The site on bacterial large ribosomal subunit protein bL21 posed a mixed chemical problem. Its strands and loops presented hydrophobic side chains among charged residues and exposed backbone, so a binder had to cover nonpolar surface while satisfying the polar groups nearby.

Target sequence: MFAIIEVGGKQYRVTKSDTIEVEKLKVDSDKEIVLDKVLLFCAEKEVKIGQPYLKEVKVIAQVLGQFKAKKVISFKYRRRKASHSKVGHRQQLTRLKIKEIKSG

Starting antibody Fv: VH: EVQLVESGGGLVQPGGSLRLSCAASGFTFDGIVIHWVRQAPGKGLEWVASIFYDEGLIYYADSVKGRFTISADTSKNTAYLQMNSLRAEDTAVYYCARIDFNTVHLYVDYWGQGTLVTVSS VL: DIQMTQSPSSLSASVGDRVTITCRASQSSYNTLAWYQQKPGKAPKLLIYSATRLGSGVPSRFSGSRSGTDFTLTISSLQPEDFATYYCQQLSSGLRLTFGQGTKVEIK

Co-folded model of the target and the binder:
Amino acid sequence: MFAIIEVGGKQYRVTKSDTIEVEKLKVDSDKEIVLDKVLLFCAEKEVKIGQPYLKEVKVIAQVLGQFKAKKVISFKYRRRKASHSKVGHRQQLTRLKIKEIKSG
Amino acid sequence: EVQLVESGGGLVQPGGSLRLSCAASGFTFDGIVIHWVRQAPGKGLEWVASIFYDEGLIYYADSVKGRFTISADTSKNTAYLQMNSLRAEDTAVYYCARIDFNTVHLYVDYWGQGTLVTVSS
Amino acid sequence: DIQMTQSPSSLSASVGDRVTITCRASQSSYNTLAWYQQKPGKAPKLLIYSATRLGSGVPSRFSGSRSGTDFTLTISSLQPEDFATYYCQQLSSGLRLTFGQGTKVEIK
């Protein structure tokens, strides 16, 4: 049993107990949320493909927290007397644990 | 290197039977769907059957239900198509194809070379 | 079940021409649309997956686009090795592979 879901315009293959990291969601930590943009559902009896979403399938996830991804450092090379400046860009992410995939 | 090699094609009379094999190498069936796709002479591609082994799912085209059986033997890393009650319209090149369901991009990434089945008196 | 209507069924073109082939899906679905090239006596070969993504090792003159249920394969400058039959394909519920009817690209 697994599903393919869409979060923030990106797709994720998920099963129960998986942990995924998605672009930051405006949600409180420790809350359960419903991920309802389900593109594909595979279970013991069938594979269903959404058009584009399967409204009968819900993915329940627990918000584990908000994180920043690894720093991405960019350098701009300058003349010898100029200082080098570092600009760290860290994508903000929400970590989710998949608790349950419900059909029906 | 991922490979799919079909075998077992040949000439058979109407009402006869054949068993096709699709020997896989370079991967195991974990998260893999194997499809049989056929192509009649001068015609387009037609889906025949699919097996998602580790999920226990099997599907058939309506044109072959009750006559064809898809199976897999993971100890031999091989999928099979048992074709019974063969008809002239089953004459085609039969391809083995795979989709890797471990990703979100679902497409046939590997095809076998095909094996010809000719059903003729 | 999704039906794929592919057009044209055939076309004649010269080396260097821009070629466009279309598929229309009977309904919207999760995007699994792929394009394959097939030469006589050979198995199909992947060109485009997920409507717009170039397959590994596929020349950049091939591209795919999508507008709603309309999908397009474009060859920006036709080469001698591109004379072949092209198929679109969508994955449907029940693990069904639904193919378009094919487009044969021939030398003018």

Numbering ran sequentially along each chain. All structures and binding effects were computed rather than measured, and may be mistaken. Each variant was compared with the baseline, the best design up to that point, beginning with the starting Fv.

## Heavy-chain Y59H and F101L

Heavy-chain Y59H with F101L sharply decreased predicted affinity. Tyr59 had hydrogen-bonded to the backbone of target Val47, while Phe101 packed on target Phe2 and made a backbone hydrogen bond to Arg13. The variant had no reliable pose. Histidine's shorter reach or the loss of the Phe101 ring could have been responsible.

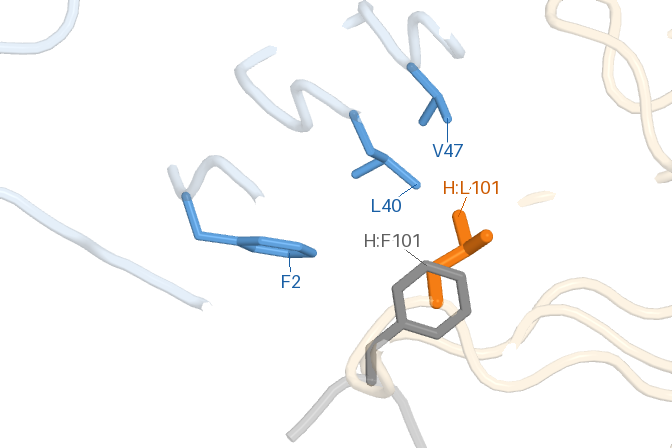
Heavy-chain F101L near target Phe2, Leu40 and Val47, with the old side chain gray, the new one orange and target residues blue. Dashes in these pictures mark polar contacts in a single prediction; the text goes by what most predictions agree on, which may be fewer bonds.

## Heavy-chain N102P and light-chain L91Y

Heavy-chain N102P with light-chain L91Y ranked far worse. Asn102 had only grazed target Arg13, whereas Leu91 packed on target Ile49. The variant could not be placed confidently. Proline might have distorted CDR-H3, or tyrosine crowded Ile49, but their effects were not separable.

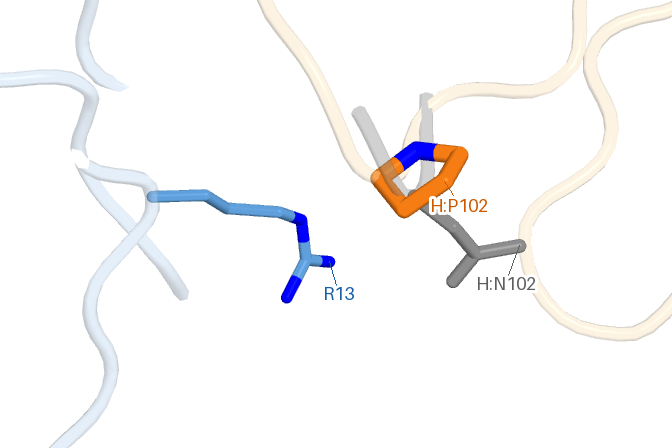
Heavy-chain N102P near target Arg13, overlaid on the earlier pose.

## Light-chain L91F

Light-chain L91F alone produced a large decrease in predicted affinity. Leucine's packing on target Ile49 gave way to an uncertain binding arrangement. Because phenylalanine is also hydrophobic, the likely problem was the shape of a rigid ring, which tyrosine shared.

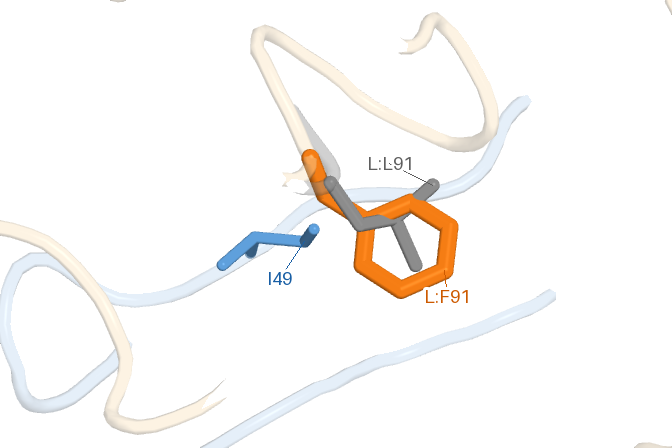
Light-chain L91F beside target Ile49, overlaid on the earlier pose.

## Heavy-chain F101R

With heavy-chain F101R, the design ranked far worse, and no dependable pose emerged. The replacement put a charge where an aromatic ring had met target Phe2. Arginine probably suited that nonpolar surface poorly and may also have been repelled by target Arg13.

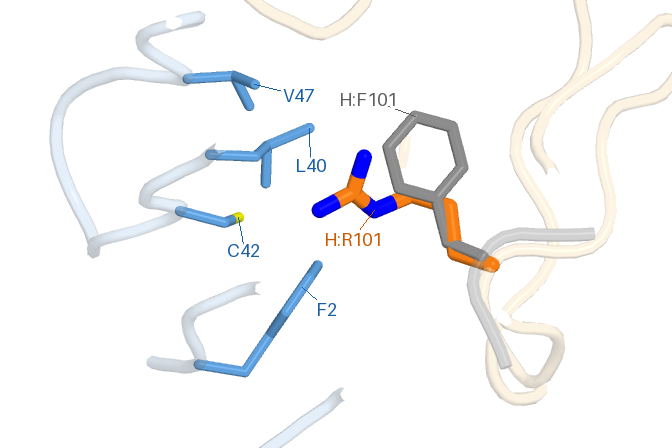
Heavy-chain F101R near target Phe2, Leu40, Cys42 and Val47, overlaid on the earlier pose.

## Heavy-chain F101D and light-chain Y30V

Predicted affinity decreased steeply with heavy-chain F101D and light-chain Y30V. Tyr30 had covered target Ile4, Leu39 and Leu40 and shared a backbone hydrogen bond with Gly50. Removing both its ring and that of Phe101 plausibly stripped away much of the hydrophobic packing, although the unresolved pose left each replacement's role open.

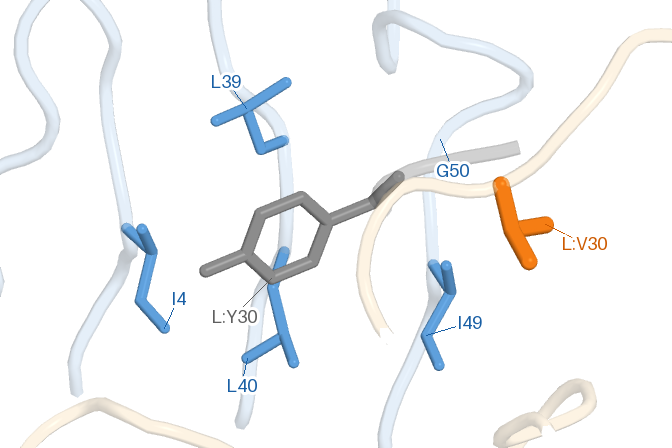
Light-chain Y30V near target Ile4, Leu39, Leu40, Ile49 and Gly50, overlaid on the earlier pose.

## Light-chain Y30R

Light-chain Y30R ranked worse and yielded no trustworthy pose. Arginine offered length, but its charged tip was presumably a poor substitute for a ring against target Ile4, Leu39 and Leu40.

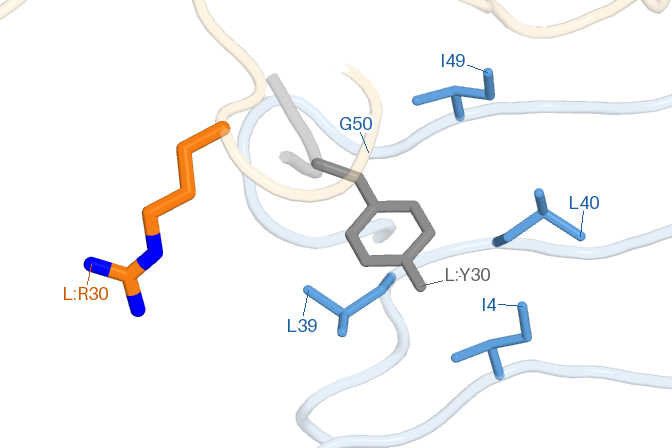
Light-chain Y30R near target Ile4, Leu39 and Leu40, overlaid on the earlier pose.

## Light-chain Y30S

Light-chain Y30S decreased predicted affinity. Serine lost tyrosine's packing and backbone bond and only brushed the target from Ile49 to Pro52, while light-chain Gln27 stopped packing on target Gln51. Heavy-chain Phe101 gained packing on target Leu40, and the bond to target Arg13 passed from Phe101 to Asn102. These adjustments apparently could not make up for the missing ring.

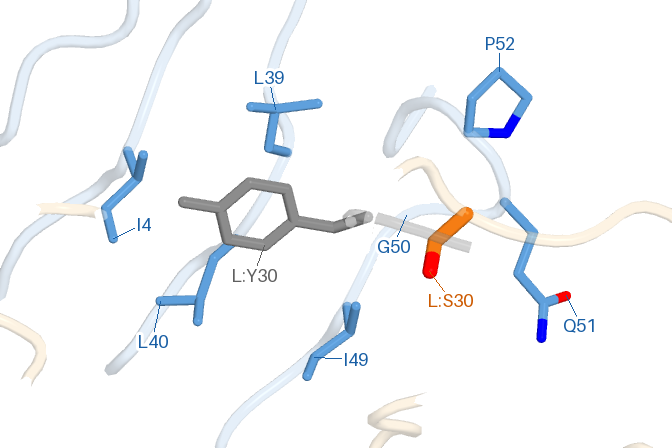
Light-chain Y30S with target Ile4, Leu39, Leu40 and Ile49 through Pro52.

## Heavy-chain F52L

The heavy-chain F52L variant ranked worse. Phe52 had packed on target Phe2 and Cys42, but leucine retained only a faint contact with Cys42. Heavy-chain Leu57 gained packing on target Glu44, yet the smaller side chain at 52 seemed unable to span the original patch.

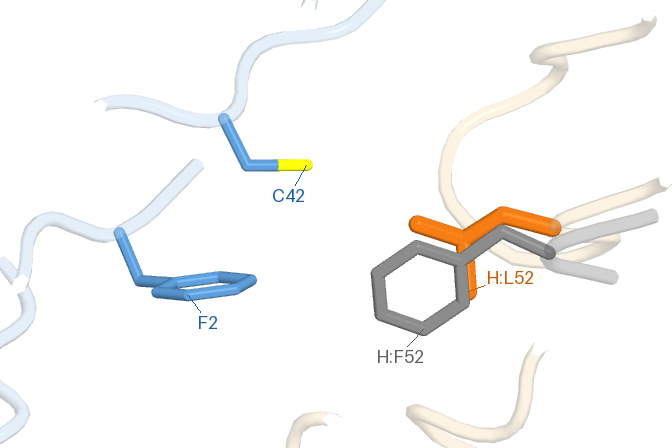
Heavy-chain F52L beside target Phe2 and Cys42.

## Heavy-chain L57I

Heavy-chain L57I increased predicted affinity. Isoleucine kept leucine's packing on target Lys45 and Glu46 and extended it to Val47. Branching closer to the backbone probably fitted the same nonpolar volume more snugly against this stretch. The variant became the baseline.

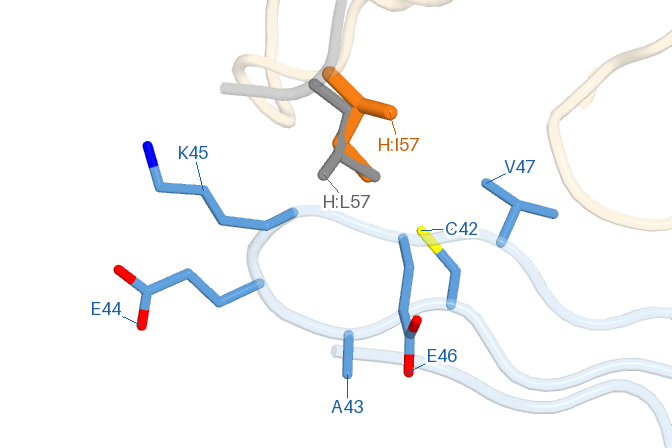
Heavy-chain L57I alongside target Cys42 through Val47.

## Heavy-chain I57E and light-chain S93I

Combining heavy-chain I57E with light-chain S93I greatly decreased predicted affinity and left the pose undetermined. Glutamate put a negative charge where Ile57 had packed on target Lys45, Glu46 and Val47. Isoleucine removed the hydroxyl of Ser93, a residue that had hydrogen-bonded to the backbone of target Ile49. Either change could have contributed.

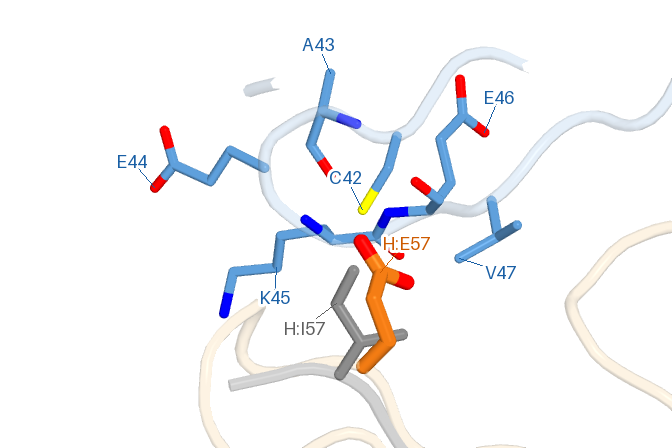
Heavy-chain I57E alongside target Cys42 through Val47, overlaid on the earlier pose.

## Light-chain N31F and L91M

Light-chain N31F with L91M ranked better. Asn31 had made no consistent contact, whereas Phe31 packed on target Leu39. Met91 maintained packing on target Ile49, perhaps because its flexible chain fitted where rings had not.

Light-chain Tyr30 gave up target Leu39 and its backbone bond with Gly50 but gained a hydrogen bond to Glu6, while light-chain Ser29 bonded to the Gly50 backbone instead. Neither replacement was tested alone, so the gain belonged to the pair, and both entered the baseline.

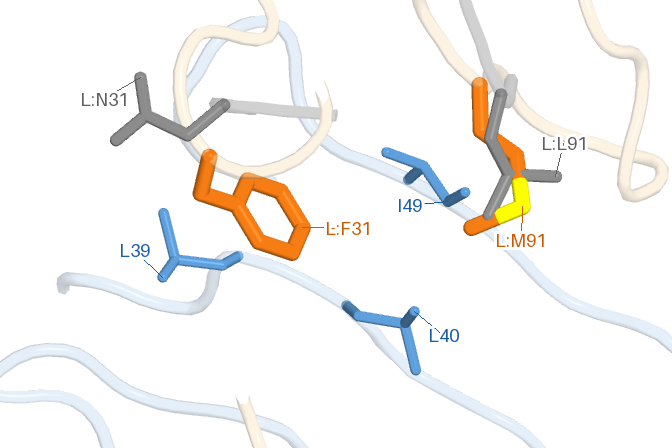
Light-chain N31F and L91M with target Leu39, Leu40 and Ile49.

## Heavy-chain H105Y and V108I

Heavy-chain H105Y with V108I left predicted affinity essentially unchanged. Tyrosine, like histidine, only skimmed target Gln11, and neither residue at 108 engaged the target steadily. Heavy-chain Phe101 added packing on target Leu40 without evident benefit, and the baseline was retained.

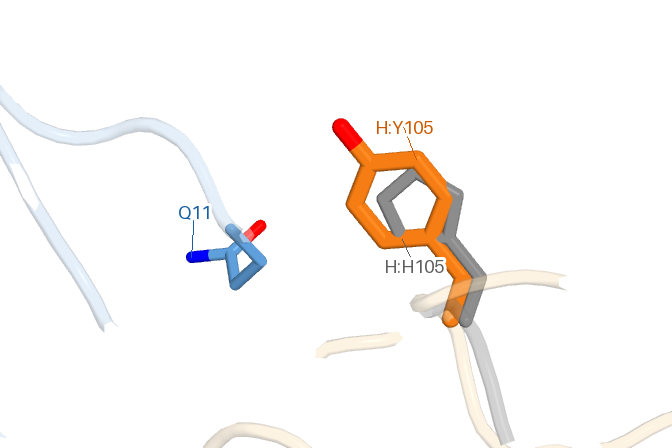
Heavy-chain H105Y near target Gln11.

## Light-chain S28D

Light-chain S28D ranked level with the baseline and was not kept. Both side chains lay loosely against target Gly50, Gln51 and Pro52, an uncharged stretch that offered the carboxylate no obvious partner.

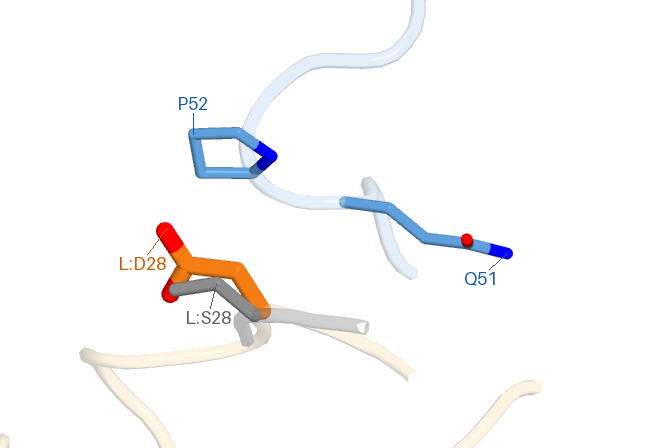
Light-chain S28D near target Gln51 and Pro52.

## Heavy-chain T103K

Predicted affinity held steady with heavy-chain T103K, which was not adopted. Threonine had grazed target Ile4, and lysine lightly touched Arg13 as well. Light-chain Tyr30 gained a hydrogen bond to target Gln11 and packing on Leu39, but heavy-chain Phe52 and Val104 lost packing on target Phe2 and Arg13, respectively. These shifts may have canceled out.

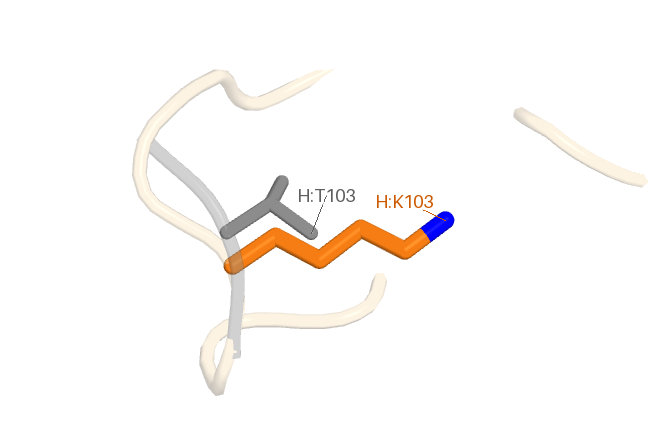
Heavy-chain T103K, with no target residue close enough to be drawn.

## Light-chain Q27N

Light-chain Q27N ranked about the same, leaving the baseline in place. The shorter amide still packed on target Gln51 but lost the hydrogen bond that Gln27 made to it, suggesting that this bond contributed little.

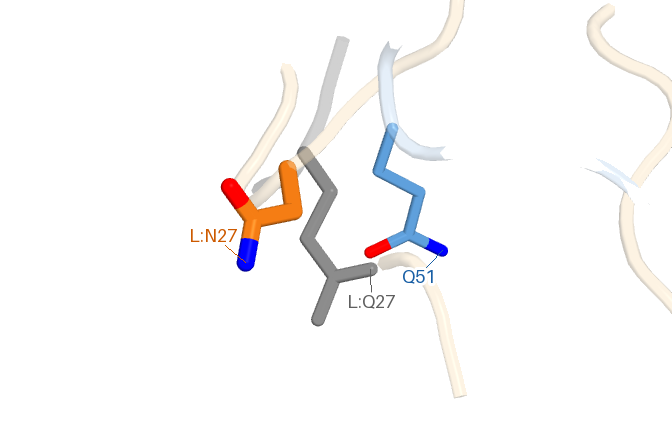
Light-chain Q27N beside target Gln51.

## Heavy-chain L106R

Heavy-chain L106R caused a large decrease in predicted affinity. Leucine had packed on target Ile4, whereas arginine made only glancing contacts with Phe2, Ile4 and Leu40. Heavy-chain Phe101 also lost its packing on target Phe2, and Tyr59 its bond to the target Val47 backbone. A charge on this hydrophobic patch appeared to unsettle the wider interface.

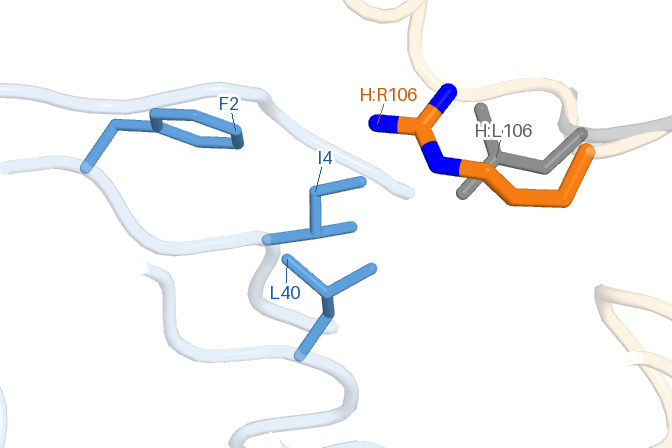
Heavy-chain L106R with target Phe2, Ile4 and Leu40.

## Light-chain S93I

On its own, light-chain S93I ranked worse. The hydrogen bond to the backbone of target Ile49 disappeared, and isoleucine only brushed Val47, Ile49 and Gln51, so a small polar residue seemed better suited. The decrease was milder than with heavy-chain I57E included, implying that the glutamate had added to that earlier loss.

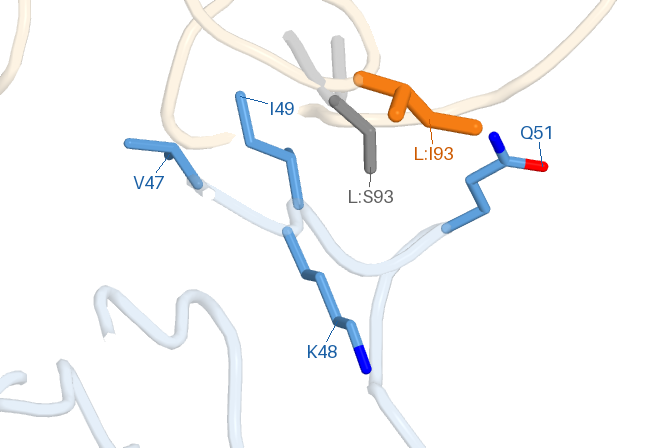
Light-chain S93I near target Val47, Lys48, Ile49 and Gln51.

## What the predictions favored

The best design carried heavy-chain L57I and light-chain N31F and L91M. It ranked far better than the starting Fv and had a confidently predicted interface.

Final Fv: VH: EVQLVESGGGLVQPGGSLRLSCAASGFTFDGIVIHWVRQAPGKGLEWVASIFYDEGIIYYADSVKGRFTISADTSKNTAYLQMNSLRAEDTAVYYCARIDFNTVHLYVDYWGQGTLVTVSS VL: DIQMTQSPSSLSASVGDRVTITCRASQSSYFTLAWYQQKPGKAPKLLIYSATRLGSGVPSRFSGSRSGTDFTLTISSLQPEDFATYYCQQMSSGLRLTFGQGTKVEIK

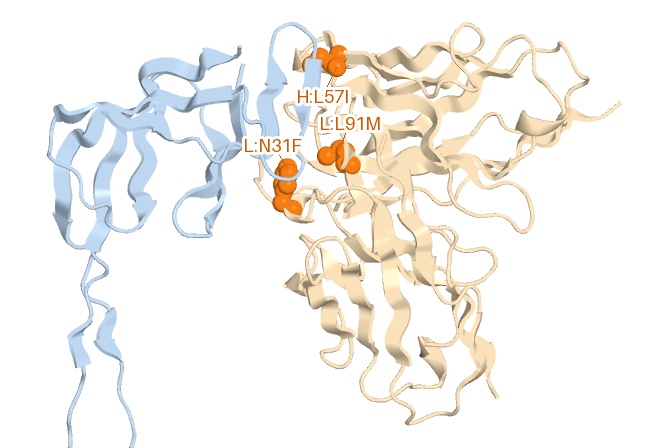
The final complex, with the target pale blue, the binder pale orange and the side chains that differ from the start as orange spheres.

The predictions favored nonpolar cover for the target's hydrophobic face: heavy-chain Phe52 and Phe101 on Phe2, and heavy-chain Leu106 on Ile4. Light-chain Phe31 on target Leu39 was favored together with Met91 on Ile49. Light-chain position 30 preferred tyrosine, which in the final model bonded to target Glu6 and packed on Pro52. Heavy-chain position 57 preferred isoleucine against target Lys45 and Glu46.

The target's exposed backbone called for hydrogen-bond partners: heavy-chain Tyr59 and light-chain Gly94 at Val47, light-chain Ser93 at Ile49, and light-chain Ser29 at Gly50. Heavy-chain Val104 and light-chain Leu95 supplied further packing, but they, Gly94 and Ser29 were never varied. Light-chain positions 27 and 28 and heavy-chain positions 103, 105 and 108 tolerated the replacements tried.

The predictions argued against arginine at heavy-chain 101 or 106 or light-chain 30, and probably glutamate at heavy-chain 57. They also disfavored smaller side chains at heavy-chain 52 or light-chain 30, an aromatic ring at light-chain 91, and a bulky nonpolar residue in place of light-chain Ser93.